User: The target is the periplasmic divalent cation tolerance protein CutA from Sphingomonadales: MGRTCAGTARVSDNGAALIWCPFPDVESAKAAAQVLLEERLVACANIAPAMTSVFRYKDKVQSATEAGALFKTTGALLDAAIERLAALHPYDTPAISGWHADSAPQTTVGWLHDETVGGD
The starting nanobody is: EVQLVESGGGLVQPGGSLRLSCAASGVTFPTLLMGWFRQAPGKGREFVATHLNGKYGERTNYADSVKGRFTISRDNAGNSVYLQMNSLRAEDTAVYYCLFLLVDRSNNDRLYYYWGQGTQVTVSS

Structure prediction before any mutation:
């Protein structure tokens, strides 16, 4: 077995993690992101300022314009960040989804670690 | 004032076992997450294992390098966390740090985090 795994190491499902959540507007997404970043639960947030959300409400399909936010953190902090986000979110039942990345460069995982509680 | 004290480190031969403990004192909020991180000489601090007891359930995460060899556990009161380390290897040599995340459920789930001072684990023949 002469194979060598040089180059970028694959990051397990405990390395990088992401959270997606719609918000009523950019300002509410920025406010939540500010808190999560200050508390070092996430390393960054990417905010999409306008998206069309389509959903069922009172037996009808309806739509609204919302902002979407993608938060980046570590696998170890994923669930803690989700709990905090849910408490900060302006909706009573925000549609928060989180997942572990299947792979990411070691430099990305290192950056996530350095900018969150794990990197103190 | 919250303080964390690690213990259980030491010198062990490859293939051996150690059990690390981390005891918290002065805890006034519920513990959301307890974890172990390690730092080898000349390297950054790396994730080892976490145990989360959140309002949506419990979750345990391990770094791939320790899965199947290390087991994180906690006491019922949530003031102590343990790391059972089996089948130790030279690359497990590091200072091991515990981390507690406490949650103030009365203040929008605000989190506070605390680190221990570290305990040395050396795996050498």
């Amino acid at each position: 077995m002469g194979r060598t795994c040089a180059g970028t190491a694959r990051v397990s499902d405990n390395g990088a993690a992401l959270i997606w959540c719609p918000f009523p507007d950019v300002e509410s997404a920025k406010a939540a992101a500010q808190v999560l970043l200050e508390e070092r639960l996430v390393a960054c947030a990417n905010i999409a300022p306008a998206m069309t959300s389509v959903f069922r409400y009172k037996d009808k399909v309806q739509s609204a314009t919302e902002a979407g936010a993608l938060f980046k953190t570590t696998g170890a902090l994923l669930d803690a960040a989700i709990e905090r986000l849910a408490a900060l979110h302006p909706y009573d039942t925000p549609a928060i989804s989180g997942w572990h990345a299947d792979s990411a460069p070691q430099t990305t995982v290192g950056w996530l670690h350095d900018e969150t509680v794990g990197g103190d | 004032e919250v303080q964390l004290v690690e213990s259980g480190g030491g010198l062990v031969q490859p293939g051996g076992s150690l059990r690390l403990s981390c005891a918290a004192s002065g805890v006034t909020f519920p513990t959301l997450l307890m974890g172990w991180f390690r730092q080898a000489p000349g390297k950054g601090r790396e994730f080892v294992a976490t145990h989360l007891n959140g309002k949506y359930g419990e979750r345990t995460n391990y770094a791939d390098s320790v899965k199947g060899r290390f087991t994180i556990s906690r006491d019922n009161a949530g003031n102590s966390v343990y790391l059972q380390m089996n089948s130790l290897r030279a690359e497990d040599t590091a200072v091991y740090y515990c981390l507690f995340l406490l949650v103030d459920r009365s203040n929008n789930d605000r989190l506070y985090y605390y680190w221990g001072q570290g305990t040395q684990v050396t795996v050498s023949s």
Where does it sit?

Reply: Mainly on the target helix bearing Asp79, Ala80, Glu83 and Arg84, with its framework reaching target Asp13 and Gly118. Numbering is sequential along each chain, not by an antibody scheme. All structures and binding effects here are model predictions, and experiments might disagree.

User: What does Leu52Ile + Asn108Gln do to the nanobody?

Reply: Predicted affinity is higher. In CDR2, Ile52 rests against target Asp79 and Ala80 as leucine did, and in CDR3, Gln108 keeps the backbone hydrogen bond to target Arg84. These unchanged contacts don't explain the gain. This mutant becomes the parent sequence, the baseline for comparison.

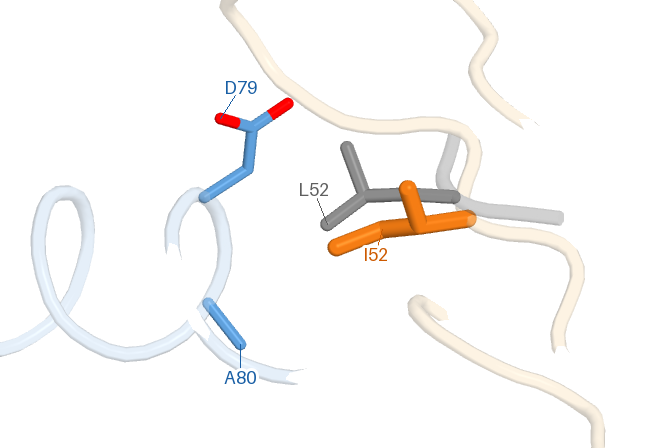
Leu52Ile beside target Asp79 and Ala80, with the old side chain gray, the new one orange and target residues blue. Here and below, any dashes link polar atoms that lie close in one sampled model; a bond that most other predictions lack is treated as absent in the text.

User: And Leu99Arg + Arg105Tyr?

Reply: Predicted affinity is far lower, with no reliable binding pose. In the parent's CDR3, Leu99 touches target Val117 and Arg105 forms a salt bridge with target Glu83. Putting a charge against valine may be costly, though either change could be responsible.

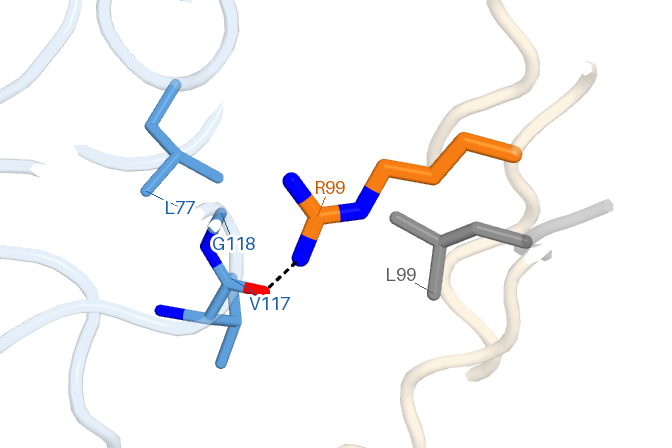
Leu99Arg near target Leu77, Val117 and Gly118.

User: What about Leu33Ile + Leu99Pro + Arg105Lys + Asn107Asp?

Reply: It is far inferior by the score, and its placement is uncertain. The parent's Leu33, in CDR1, and Asn107, in CDR3, only graze the target. Lysine preserves the charge at 105, so one suspect is proline, which could distort the backbone facing target Val117.

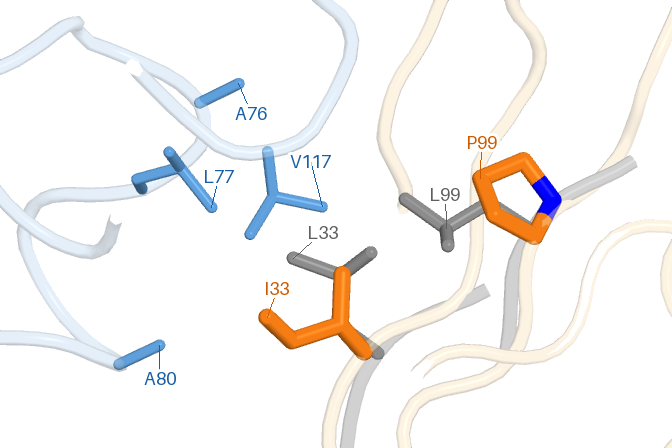
Leu33Ile and Leu99Pro, overlaid on the parent's pose, near target Ala76, Leu77, Ala80 and Val117.

User: Thr50Glu + Tyr113Phe?

Reply: Predicted affinity is much lower, and no dependable pose emerges. The parent's Thr50, in CDR2, lies against target Ala76, and its Tyr113, in CDR3, against target Val117. Phenylalanine keeps the ring, so an acid beside nonpolar alanine seems the likelier problem.

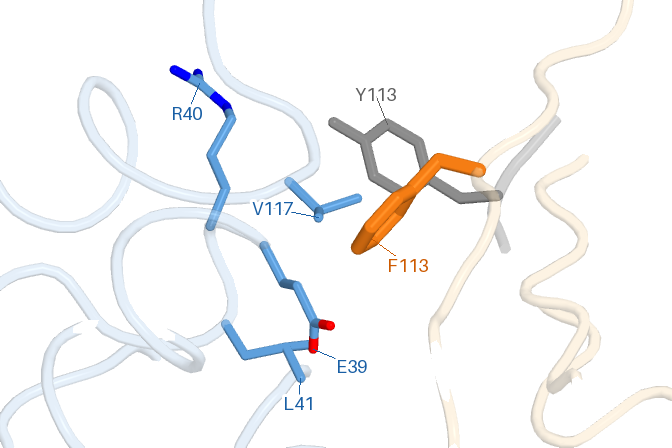
Tyr113Phe near target Glu39, Arg40, Leu41 and Val117.

User: How does Gln108Tyr + Asp109Asn fare?

Reply: By the score, it is inferior. In CDR3, Tyr108 retains the backbone bond to target Arg84 and adds contact with Ala87, while Asn109 removes a negative charge near target Glu83. Both look helpful, so the contacts leave this loss unexplained.

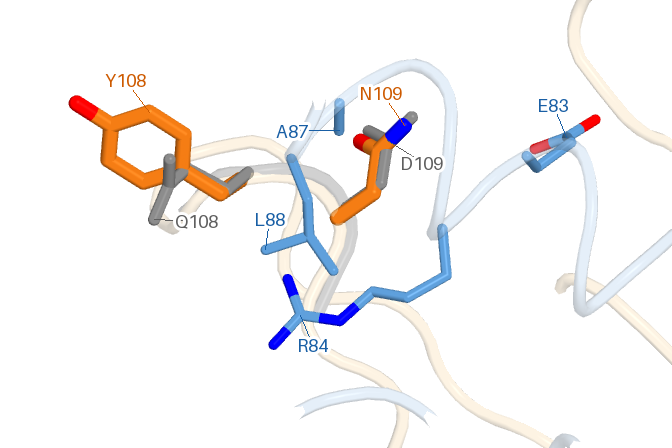
Asp109Asn and Gln108Tyr near target Glu83, Arg84, Ala87 and Leu88.

User: Leu33Phe + Leu101Gly + Asn107Ile + Asp109Thr?

Reply: Predicted affinity is about the same. The pose shifts: Phe33 reaches target Ala80, and Thr109 makes a backbone hydrogen bond to target Arg84. CDR3's Gly101 and Ile107 have no lasting contact, and binder Arg105 loses its salt bridge. Gains and losses may cancel; the parent sequence stays.

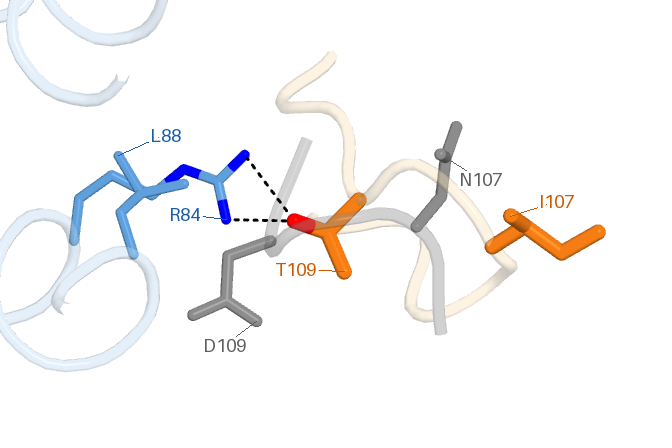
Asp109Thr and Asn107Ile near target Arg84 and Leu88, with the parent overlaid on the new pose.

User: What happens with Gly54Leu + Arg105Gln?

Reply: This mutant is far inferior by the score, with no trustworthy pose. Glutamine removes the charge paired with target Glu83, but the previous mutant tolerates losing that bridge. Gly54, in CDR2, skims the same glutamate, and leucine may crowd it or strain the loop.

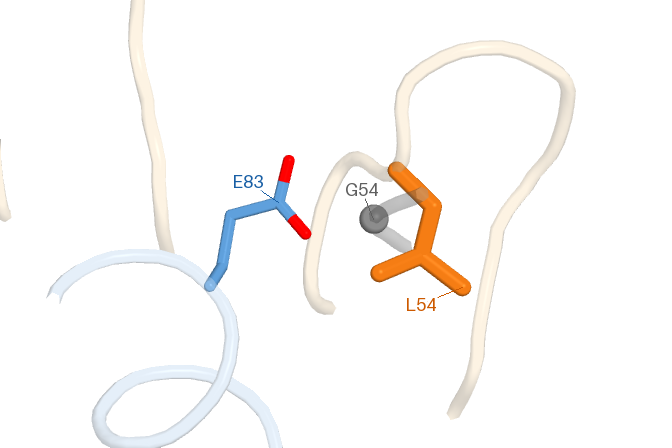
Gly54Leu beside target Glu83.

User: And Leu32Met + Gly57Leu + Arg110Trp + Tyr113His?

Reply: It is superior by the score and becomes the parent sequence. The pose shifts. In CDR1, Met32 covers target Glu83 as well as Ala80. In CDR2, where glycine had no stable contact, Leu57 meets target Asp79 and Ile82 and forms a backbone hydrogen bond to Glu83.

In CDR3, Arg110 sat near the similarly charged target Arg84, whereas Trp110 lies against target Glu38 and Glu39. Binder His113 still touches target Val117, and the Arg105 salt bridge disappears. Broader packing and less repulsion plausibly help, but no single change can be credited.

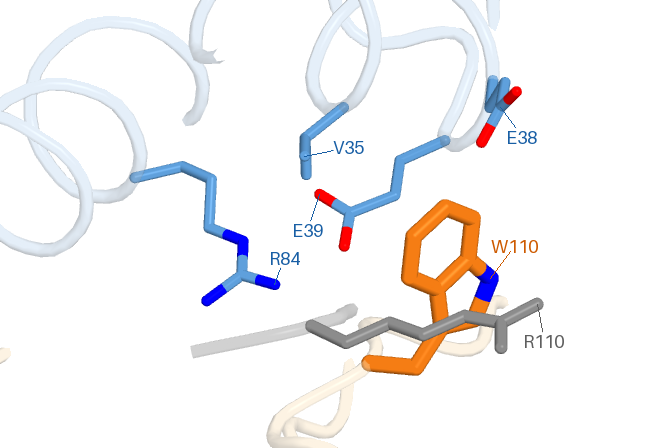
Arg110Trp near target Val35, Glu38, Glu39 and Arg84, with the previous parent overlaid on the new pose.

User: Thr50Ala + Gly54Arg + Leu99Lys + Asp109Thr?

Reply: Predicted affinity is far lower, and the nanobody docks differently. Ala50 loses a faint contact with target Ala76, and Lys99 leaves Val117. Arg54 pairs with target Asp92, while Thr109 trades target Arg84 for Tyr91. The new salt bridge apparently cannot make up for the original fit.

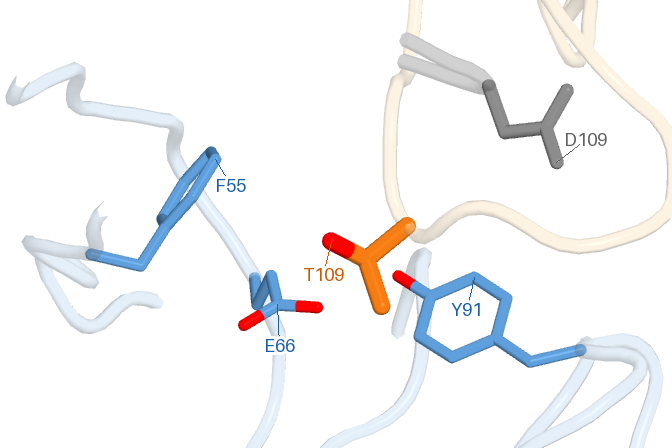
Asp109Thr near target Phe55, Glu66 and Tyr91, with the parent overlaid on the new pose.

User: What of Leu33Tyr + Arg59Lys + Leu101Arg + Val103Thr?

Reply: By the score it is far inferior, and no credible pose results. The parent's Leu33 and Val103 make only light contact. Lysine at CDR2 position 59 may reproduce arginine's bridge to target Asp79 poorly, and Arg101 would bring charge to nonpolar target Leu41, Ala80 and Val117.

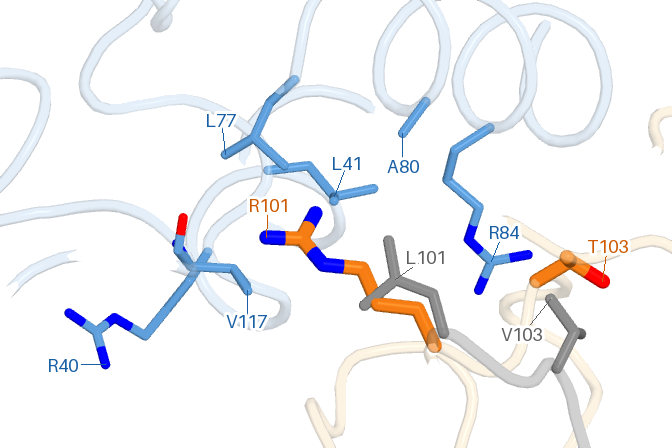
Leu101Arg and Val103Thr, overlaid on the parent's pose, near target Arg40, Leu41, Leu77, Ala80, Arg84 and Val117.

User: Leu33Ile + Tyr56Phe?

Reply: Predicted affinity is lower. In CDR2, Phe56 keeps tyrosine's contacts with target Glu83, Ala86 and Ala87. Ile33 settles against target Ala80, but binder Met32 loses that contact, and binder Asp64 loses a backbone bond to target Asp13. The rearrangement may cost more than it adds.

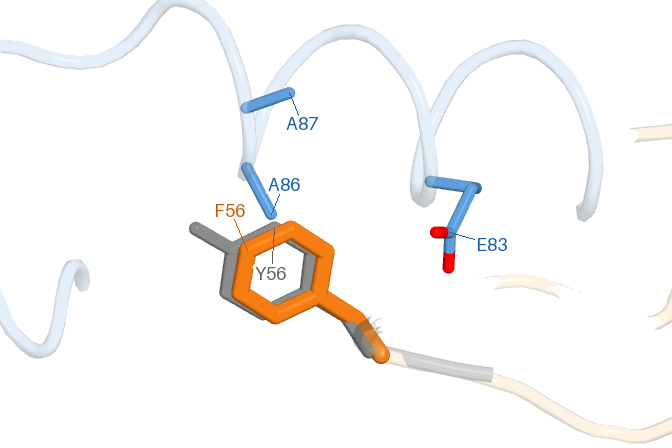
Tyr56Phe near target Glu83, Ala86 and Ala87.

User: How about Gly54Ile + Leu111Met?

Reply: The pair is far inferior by the score, with no well-defined pose. Position 54 again gains bulk beside target Glu83. The parent's Leu111, in CDR3, nestles against target Glu39 and Arg84, with a backbone bond to Glu39; flexible methionine may fit there less well.

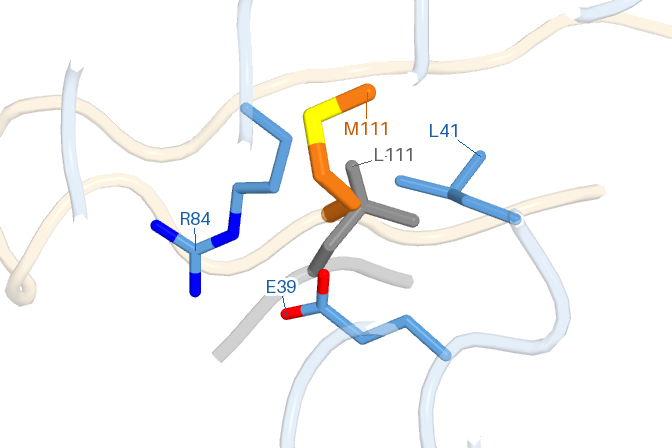
Leu111Met near target Glu39, Leu41 and Arg84.

User: Leu101Pro + Leu111Phe?

Reply: Much lower predicted affinity, and the pose is unresolved. Leu101 only brushes the target, but proline could bend CDR3, while phenylalanine may be too large for the space by target Glu39 and Arg84.

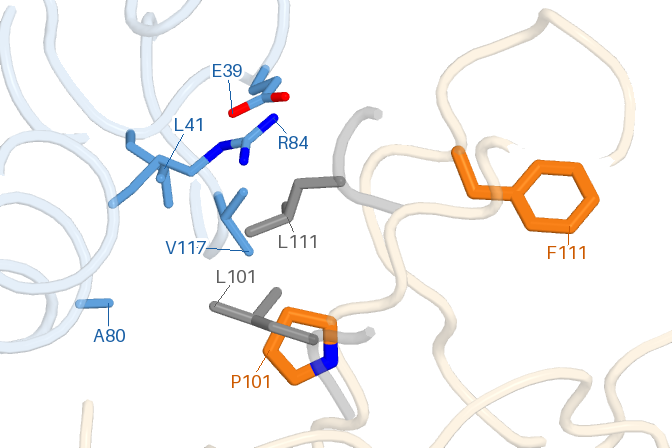
Leu111Phe and Leu101Pro, overlaid on the parent's pose, near target Glu39, Leu41, Ala80, Arg84 and Val117.

User: What does Leu33Ala + Thr50Leu do?

Reply: Predicted affinity is higher, making this the parent sequence. Ala33 gives up a faint contact with target Ala80, while Leu50 extends threonine's light touch on Ala76 to Leu77 and Ala80. Leucine may suit this nonpolar patch, with alanine making room.

In the framework, Phe37 regains contact with target Gly118, and Arg45 and Tyr62 add backbone bonds to target His113 and Asn14, respectively. Binder Asn61 loses its hydrogen bond to target Asp79.

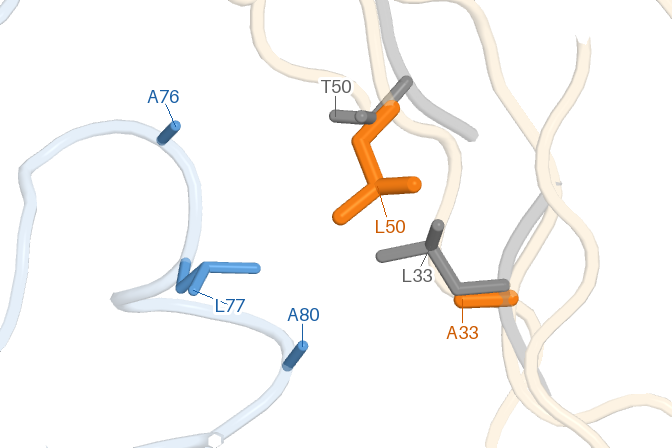
Thr50Leu and Leu33Ala near target Ala76, Leu77 and Ala80.

User: And Gly54Asp + Leu101Phe?

Reply: Predicted affinity is far lower, without a convincing pose. Aspartate would put a negative charge beside target Glu83, and phenylalanine may overfill the spot where Leu101 grazes target Leu41 and Ala80.

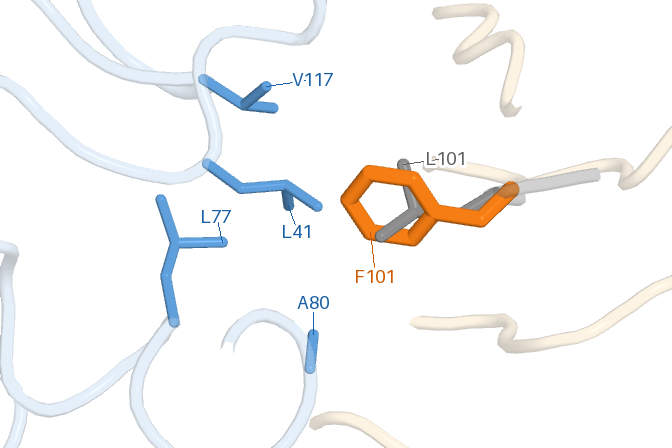
Leu101Phe near target Leu41, Leu77, Ala80 and Val117.

User: Which design comes out best?

Reply: The one carrying Leu32Met + Leu33Ala + Thr50Leu + Leu52Ile + Gly57Leu + Asn108Gln + Arg110Trp + Tyr113His. It is far superior to the start by the score, with a confidently predicted interface: EVQLVESGGGLVQPGGSLRLSCAASGVTFPTMAMGWFRQAPGKGREFVALHINGKYLERTNYADSVKGRFTISRDNAGNSVYLQMNSLRAEDTAVYYCLFLLVDRSNQDWLYHYWGQGTQVTVSS

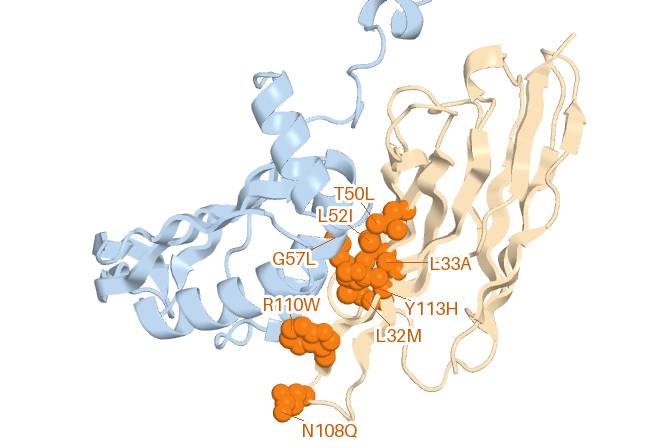
The final complex, with the target pale blue, the binder pale orange and side chains differing from the start as orange spheres.

User: What does this target want from a binder?

Reply: The predictions favor nonpolar and aromatic packing along the target's Asp79 to Ala87 stretch, from binder Met32, Ile52, Tyr56 and Leu57, with Arg59 pairing with target Asp79. They also favor Trp110 and Leu111 against target Glu39, Leu99 against target Val117, and leucine at 50 alongside a small residue at 33. Framework contacts around target Asp13, Asn14 and Gly118 complete the interface.

They disfavor replacing binder Gly54 or Leu111, charge or proline at 99 and 101, phenylalanine at 101, and an acid at 50. Each was tried only alongside other changes, so these cautions are inferences.